The target surface covered by this binder was mostly a sheet of strands, with loops at its edges. Trp10, Val22, Ile24, Leu36, Thr40, Leu45 and Cys47 offered a largely nonpolar face. Around it lay the loop residues Asp42 and Gly43, Lys44 on a neighboring strand, and Lys73 and Asn74 on another loop. The target is a bacterial DUF1653 domain-containing protein.

Target sequence: MKINNELFLWGQYKHYKGHSCVVIGEAMHSETLEELVIYTHDGKLWCRPKKMFLENIEIDGKIIPRFQFIETKNHMPKGKANENLL

The binder was a helical miniprotein of 93 residues.

Starting sequence: GLENLSFEEKDDLFLDELRRLHREAEKKGLEEERNNFLTDAAFRAAAGVSQLEAFKNPSSKSGREALEKLKKKGVDFSRLEEIMKAFAKNSSQ

The structures described here are computed models, and every judgement about binding likewise comes from calculation, not from experiment.

In the starting model, helix 1 of the binder did most of the work. Its Phe14 lay against Thr40, Gly43, Lys44 and Leu45, Leu15 against Val22, Thr40 and Lys73, and Leu18 against Trp10 and Ile24. Asp12 formed a salt bridge with Lys73, and His22 hydrogen-bonded to the backbone of Ile24. Helix 2 added Ala42 on Cys47 and Phe43 on Leu36. On helix 3, Gln51 hydrogen-bonded to the backbone of Gly43 and Leu45, and on helix 5, Phe87 covered Gly43. This was the first working design. Each variant below changed the working design of the moment, and replaced it only when the text says so.

## F7V and R19Q

This variant shortened Phe7 to valine and replaced Arg19 with glutamine, both on helix 1. Predicted affinity was essentially unchanged, so the working design stayed as it was. Phe7 had rested on the target's Asp42, and Val7 only grazed it. Arg19 had lain against Trp10 and Asn74, while Gln19 kept Trp10, reached His75 and hydrogen-bonded to the backbone of Lys73. The lost and gained contacts may have offset each other.

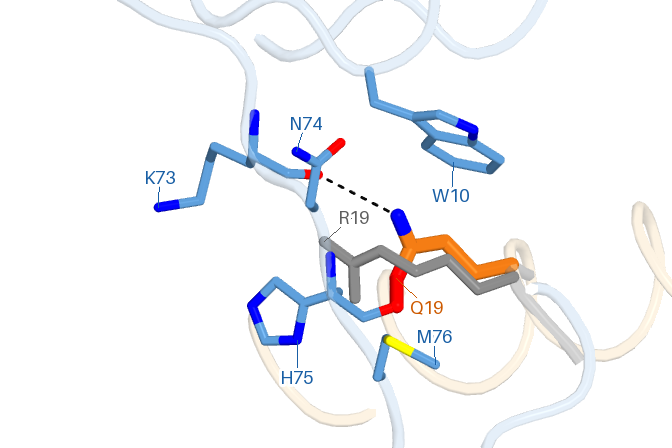
Close-up of R19Q, with the old side chain in gray, the new one in orange and the target's Trp10, Lys73, Asn74, His75 and Met76 in blue. Only one of the repeated predictions is pictured each time, with dashes for its possible hydrogen bonds; a bond that most other predictions lack is treated as absent in the text.

## R20K, Q51L and K72E

Here Arg20 became lysine, Gln51 leucine and Lys72 glutamate. Predicted binding was weaker, and the working design was kept. Arg20 and Lys72 had made no lasting contact with the target. Gln51 had, through hydrogen bonds to the backbone of Gly43 and Leu45 and contact with Lys44. Leucine cannot form such bonds through its side chain, but the variant's binding pose was uncertain, and the contacts do not settle which edit mattered.

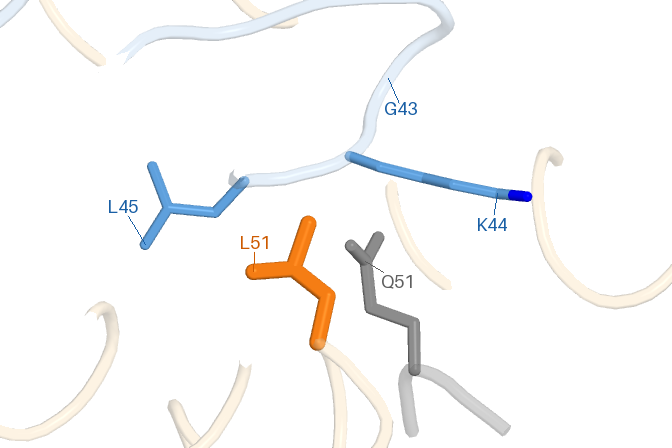
Close-up of Q51L near the target's Gly43, Lys44 and Leu45.

## F14H, L15K and F43Y

This variant put histidine at 14 and lysine at 15 on helix 1, and tyrosine at 43 on helix 2. The modelled interface deteriorated sharply, and the edits were dropped. Phe14 had covered Thr40, Gly43, Lys44 and Leu45, Leu15 had met Val22, Thr40 and Lys73, and Phe43 had touched Leu36. No reliable placement emerged for the replacements. All three edits added polarity to a largely nonpolar contact area, a likely burden, though their separate shares are unknown.

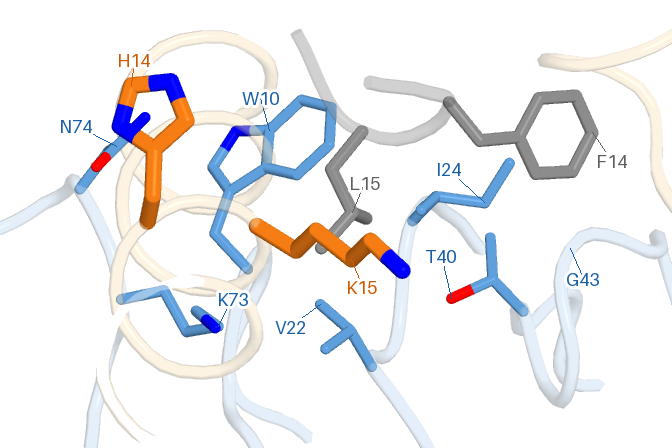
Close-up of F14H and L15K, with the variant laid onto the earlier design's pose, near the target's Trp10, Val22, Ile24, Thr40, Gly43, Lys73 and Asn74.

## D12V and A42L

Asp12 on helix 1 was changed to valine and Ala42 on helix 2 to leucine. Together the edits were expected to hurt binding, and the working design did not change. Asp12 had paired its negative charge with Lys73, which valine cannot do. Ala42 had sat against Cys47, where the larger leucine may have lacked room. The variant's pose was too uncertain to show which loss counted.

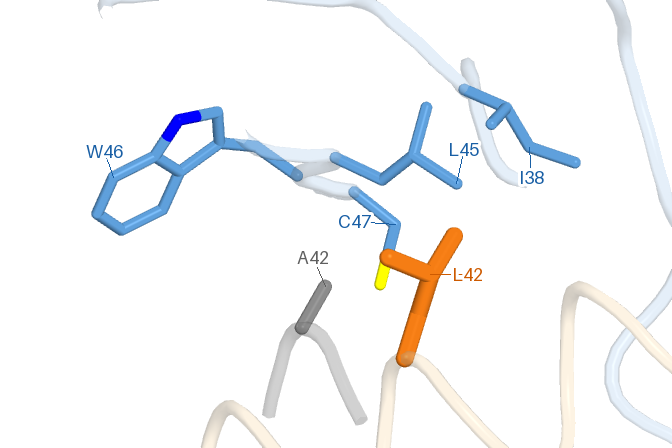
Close-up of A42L near the target's Ile38, Leu45, Trp46 and Cys47.

## L15G, A42V and F87R

Three contact positions changed at once: Leu15 to glycine, Ala42 to valine and Phe87 to arginine. Predicted affinity decreased greatly, and none of the edits was carried forward. Leu15 had filled space beside Val22, Thr40 and Lys73, Ala42 had met Cys47, and Phe87 had covered Gly43. Glycine has no side chain with which to replace leucine's nonpolar contacts, which probably contributed. The new contacts could not be modelled with confidence, and the blame cannot be divided.

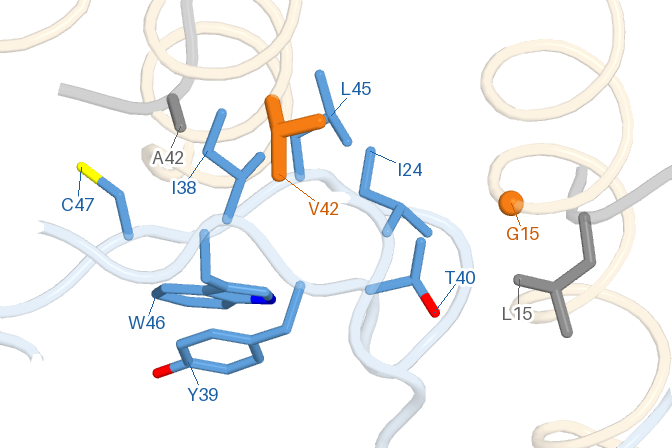
Close-up of L15G and A42V, with the variant laid onto the earlier design's pose, near the target's Ile24, Ile38, Tyr39, Thr40, Leu45, Trp46 and Cys47.

## D11P and R19H

In helix 1, Asp11 became proline and Arg19 became histidine. Predicted binding was much weaker, leaving the working design in place. Asp11 had made only slight contact with Asp42 and Gly43, whereas Arg19 had lain along Trp10 and Asn74. Proline tends to disrupt helices, so the damage may have reached beyond its own contacts. With no dependable pose for the variant, the effect of histidine remains unclear.

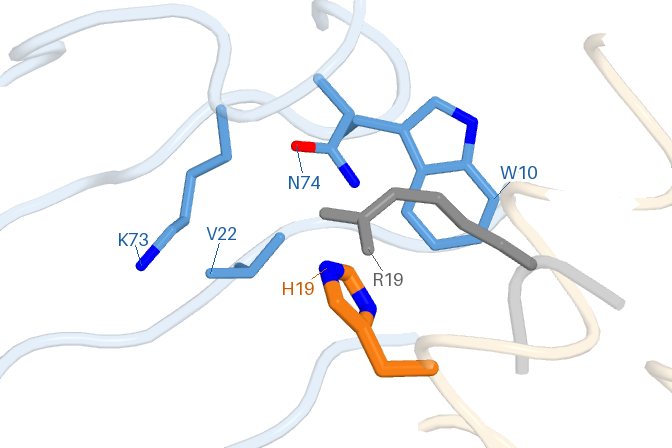
Close-up of R19H, with the variant laid onto the earlier design's pose, near the target's Trp10, Val22, Lys73 and Asn74.

## R19M and F87L

Arg19 on helix 1 was exchanged for methionine, and Phe87 on helix 5 for leucine. The modelled interface improved, and this variant became the new working design. Met19 stayed on Trp10 and exchanged Asn74 for His75, while Leu87 kept the contact with Gly43. The improvement came even though Asp12 lost its salt bridge with Lys73 and Leu15 its contact with Thr40. An uncharged, flexible methionine may suit the aromatic Trp10 well, but the two edits were not separated.

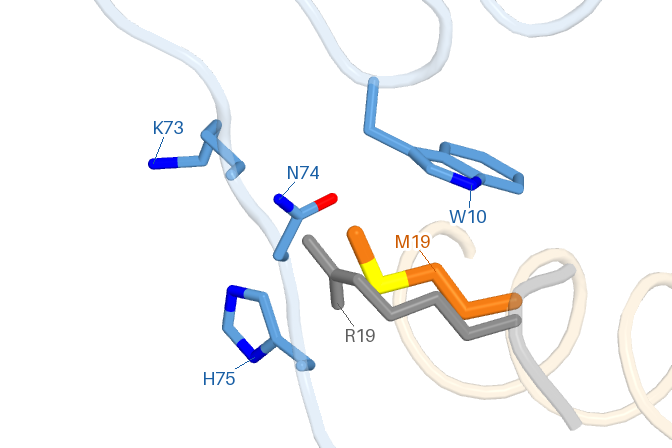
Close-up of R19M, with the old binder laid onto the new pose, near the target's Trp10, Lys73, Asn74 and His75.

## A42W and Q51D

This variant placed tryptophan at 42 on helix 2 and aspartate at 51 on helix 3. It was expected to hurt binding badly, and the working design was retained. Ala42 had fitted against Cys47, and Gln51 had bonded to the backbone of Gly43 and Leu45 while touching Lys44. Tryptophan is far bulkier than alanine and may not have fitted, while aspartate is shorter than glutamine and charged. The model gave no trustworthy new contacts for either.

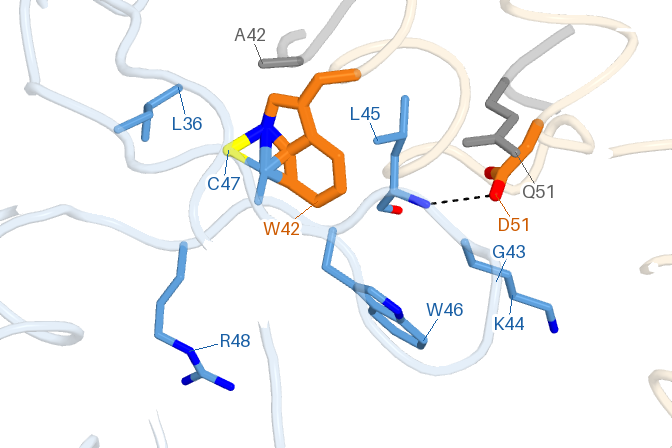
Close-up of A42W and Q51D near the target's Leu36, Gly43, Lys44, Leu45, Trp46, Cys47 and Arg48.

## L5Y, F7A and M19E

Leu5, in a loop, became tyrosine; on helix 1, Phe7 became alanine and Met19 glutamate. Predicted affinity fell steeply, and the edits were set aside. Position 5 touched nothing on the target before or after. Ala7 lost the contact with Asp42, and elsewhere Phe14 lost Leu45 and Leu15 lost Lys73. Glu19 still lay against Trp10 and His75, and added Met76. Contact alone therefore does not explain the result; a negative charge against nonpolar and aromatic surface may have been costly.

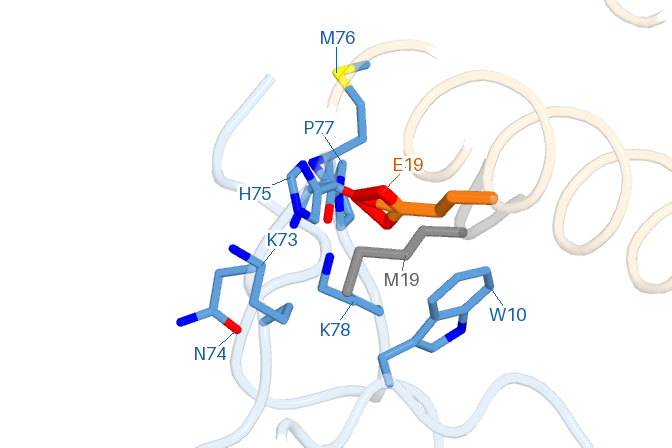
Close-up of M19E near the target's Trp10, Lys73, Asn74, His75, Met76, Pro77 and Lys78.

## D11S and L15A

On helix 1, Asp11 was changed to serine and Leu15 to alanine. The modelled interface became far worse, so both edits were rejected. Ser11 gained a hydrogen bond to the backbone of Gly43, but Ala15 made only light contact with Trp10, Val22, Thr40 and Lys73. His22 also lost its bond to the backbone of Ile24, and Gln51 its bond to that of Gly43, though Gln51 now touched Leu45. Alanine's smaller size probably left the nonpolar surface poorly filled.

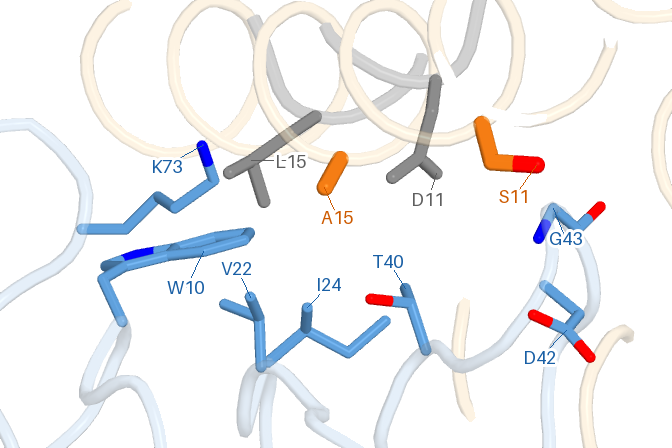
Close-up of L15A and D11S near the target's Trp10, Val22, Ile24, Thr40, Asp42, Gly43 and Lys73.

## F14K and R23I

Phe14 was replaced by lysine and Arg23 by isoleucine, both on helix 1. Predicted binding weakened severely, and the working design stood. Phe14 had covered Gly43, Lys44 and Leu45, while Arg23 had only skimmed His75. Lysine brought a positive charge to a site that includes the target's own Lys44, a plausible source of repulsion. Neither new side chain could be placed reliably, so this remains an inference.

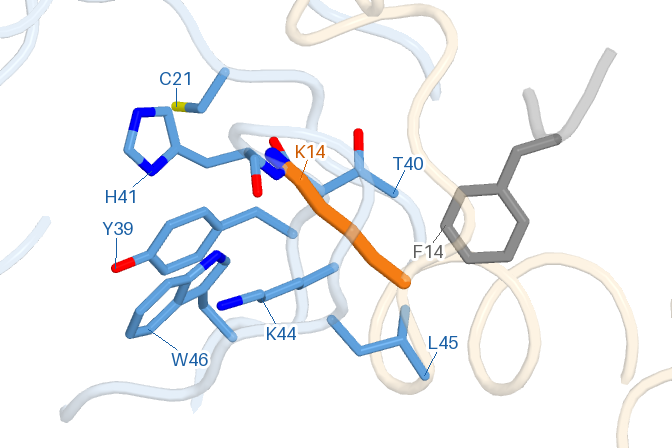
Close-up of F14K, with the variant laid onto the earlier design's pose, near the target's Cys21, Tyr39, Thr40, His41, Lys44, Leu45 and Trp46.

## D11E and A41M

Asp11 on helix 1 was lengthened to glutamate, and Ala41 on helix 2 was enlarged to methionine. Predicted affinity increased, and the variant was adopted as the working design. Glu11 hydrogen-bonded to the backbone of Gly43, despite sitting near the like-charged Asp42. Met41 reached Leu45, which Ala41 had not. Added nonpolar contact at 41 and the new bond at 11 may both have helped, but the variant does not show how much each gave.

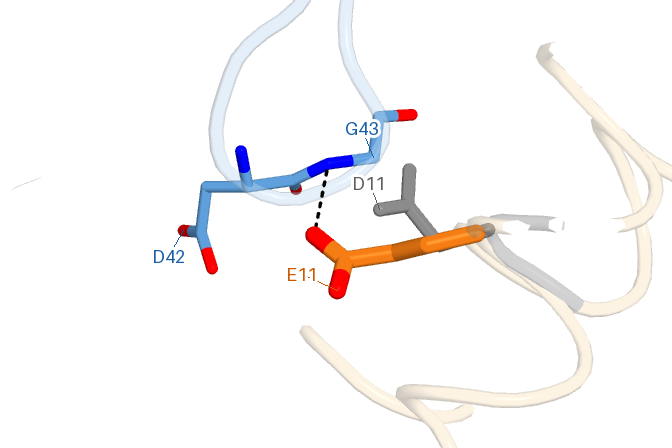
Close-up of D11E near the target's Asp42 and Gly43.

## H22D, M41I and F43H

This variant carried aspartate at 22 on helix 1, with isoleucine at 41 and histidine at 43 on helix 2. No clear change in predicted binding followed, and the working design was not replaced. Asp22 kept Trp10 but lost the bond to the backbone of Ile24. Ile41 held on to Leu45, as another nonpolar side chain might. His43 left His29 and Leu36 for Cys47, while the binder's Leu38 gained the target's Ile38. These shifts may have balanced out.

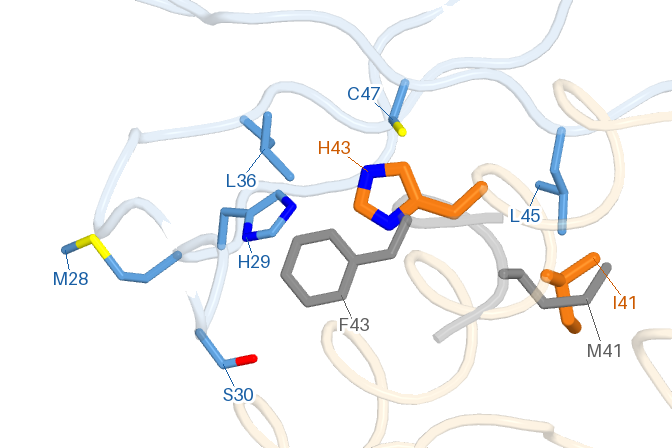
Close-up of F43H and M41I near the target's Met28, His29, Ser30, Leu36, Leu45 and Cys47.

## L15E and M19E

Two helix 1 residues, Leu15 and Met19, both became glutamate. The predicted outcome was a large loss of affinity, and neither edit was kept. Glu15 retained Val22 and formed a hydrogen bond with Thr40, but lost contact with Trp10 and Lys73. Glu19 remained on Trp10. The likely difficulty was two negative charges placed against a largely nonpolar surface, which one new hydrogen bond did not repay.

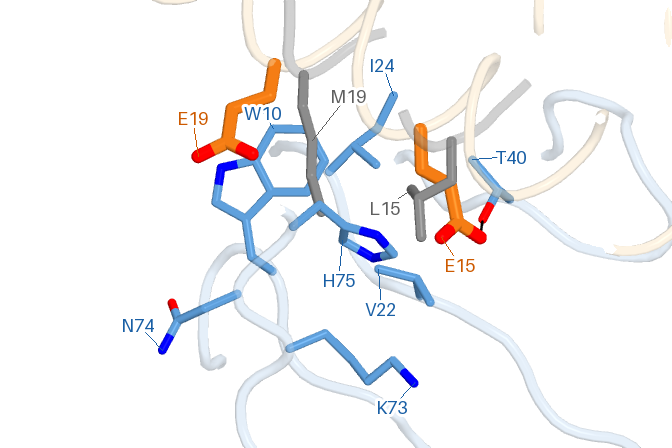
Close-up of L15E and M19E near the target's Trp10, Val22, Ile24, Thr40, Lys73, Asn74 and His75.

## F43I, Q51L and K71I

Phe43, Gln51 and Lys71, on helices 2, 3 and 4, became isoleucine, leucine and isoleucine. The modelled interface came out about even, so the working design was left alone. Ile43 preserved the contacts with His29 and Leu36, consistent with a need for nonpolar bulk. Leu51 gave up the bonds to the backbone of Gly43 and Leu45 but rested on Leu45. Position 71 stayed clear of the target. Phe14 lost Gly43 and Lys44, His22 lost its bond to Ile24, and Leu38 gained Ile38.

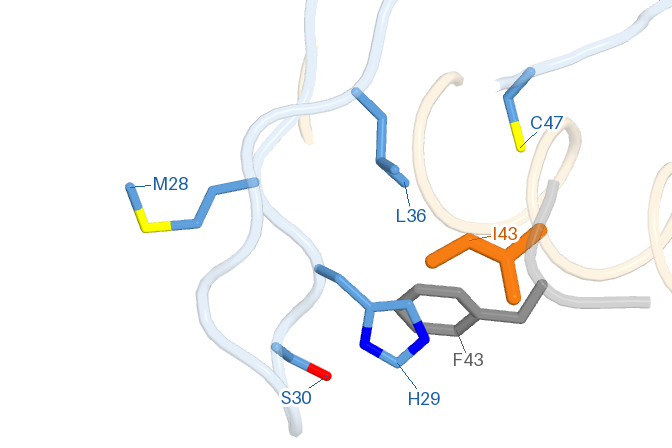
Close-up of F43I near the target's Met28, His29, Ser30, Leu36 and Cys47.

## E11S and F43D

Glu11 on helix 1 was changed to serine and Phe43 on helix 2 to aspartate. Predicted binding dropped by a wide margin, and the edits went no further. Ser11 lacked the bond to the backbone of Gly43 and only skimmed that residue and Asp42. Asp43 lost His29 and Leu36, keeping slight contact with Cys47. Leu38's new contact with Ile38 did not compensate. A small, charged side chain was probably a poor substitute for phenylalanine, though the loss at 11 may also have counted.

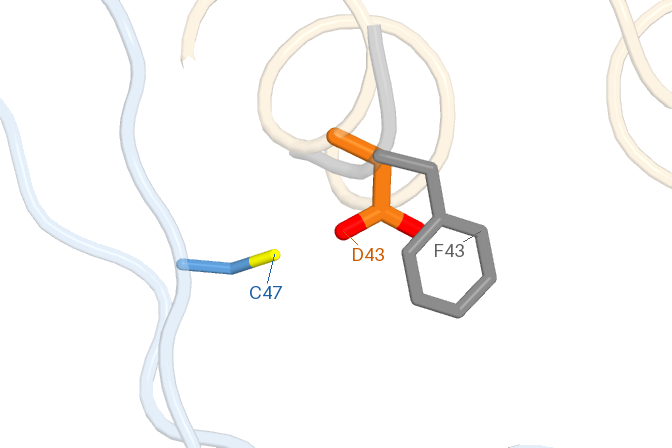
Close-up of F43D, with the old binder laid onto the new pose, near the target's Cys47.

## R23F, A46Q and F55A

Arg23 on helix 1 became phenylalanine, Ala46 on helix 2 glutamine, and Phe55 on helix 3 alanine. The modelled interface improved, and this variant became the working design. Phe23 met Pro77, and Gln46 touched Trp46 and hydrogen-bonded to the backbone of Cys47; neither position had made steady contact before. Position 55 remained away from the target. Asn35 gained Ala27 and Leu38 gained Ile38, while Leu18 lost Trp10, His22 its bond to Ile24, and Thr39 its contact with Ala27. The new contacts at 23 and 46 offer a plausible reason, but their shares are unresolved.

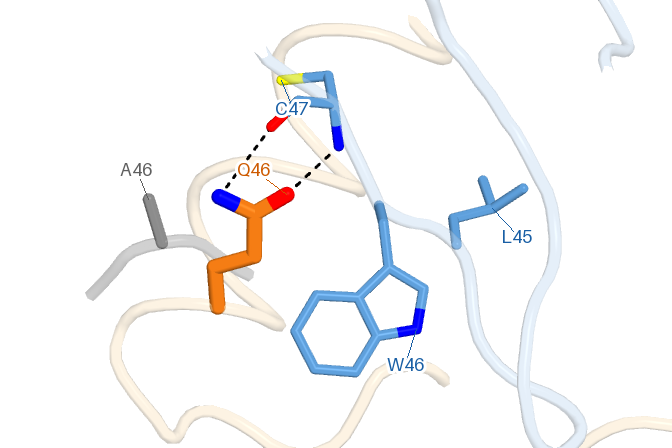
Close-up of A46Q, with the old binder laid onto the new pose, near the target's Leu45, Trp46 and Cys47.

## What this target wants from a binder

The last variant, with R23F, A46Q and F55A, was the best overall. It also carried R19M, F87L, D11E and A41M, and its predicted binding was far stronger than that of the starting design.

Final sequence: GLENLSFEEKEDLFLDELMRLHFEAEKKGLEEERNNFLTDMAFRAQAGVSQLEAAKNPSSKSGREALEKLKKKGVDFSRLEEIMKALAKNSSQ

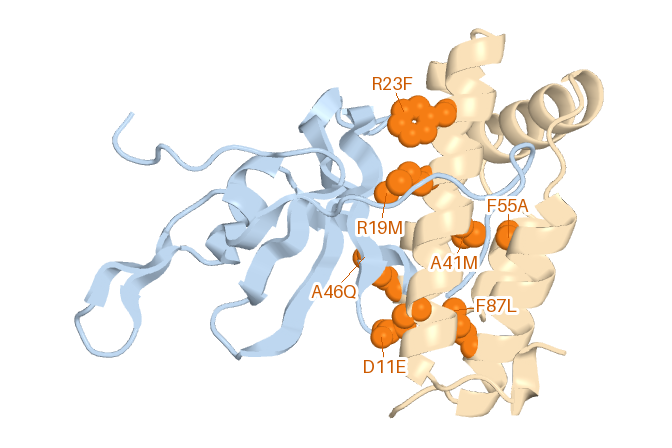
The whole final complex, with the target in pale blue, the binder in pale orange and the side chains that differ from the start as orange spheres.

The predictions favor a nonpolar core on helix 1. Leu15 is the clearest case: lysine, glycine, alanine and glutamate all accompanied large losses, although always alongside other edits. Phe14 looks similar, since histidine and lysine fared badly in combination. Position 19, over Trp10, favors a long side chain without negative charge. Methionine was part of an improvement and glutamine of an even result, while glutamate twice accompanied steep losses.

On helix 2, position 42 seems to want alanine, because valine, leucine and tryptophan all appeared in weaker variants. Position 41 has room for methionine or isoleucine against Leu45. Position 43 tolerated isoleucine and histidine in combinations, but aspartate accompanied a large loss.

At the edges, the models favor polar side chains that can reach the target's backbone: Glu11 to Gly43 and Gln46 to Cys47. Gln51 does the same for Gly43 and Leu45, yet leucine there gave one weaker and one even result, so its value is less certain. Phe23 on Pro77 is a promising addition, not an isolated one.

What the predictions advise against is charge facing the nonpolar strands, extra bulk at 42, loss of bulk at 15 and, more tentatively, proline within helix 1.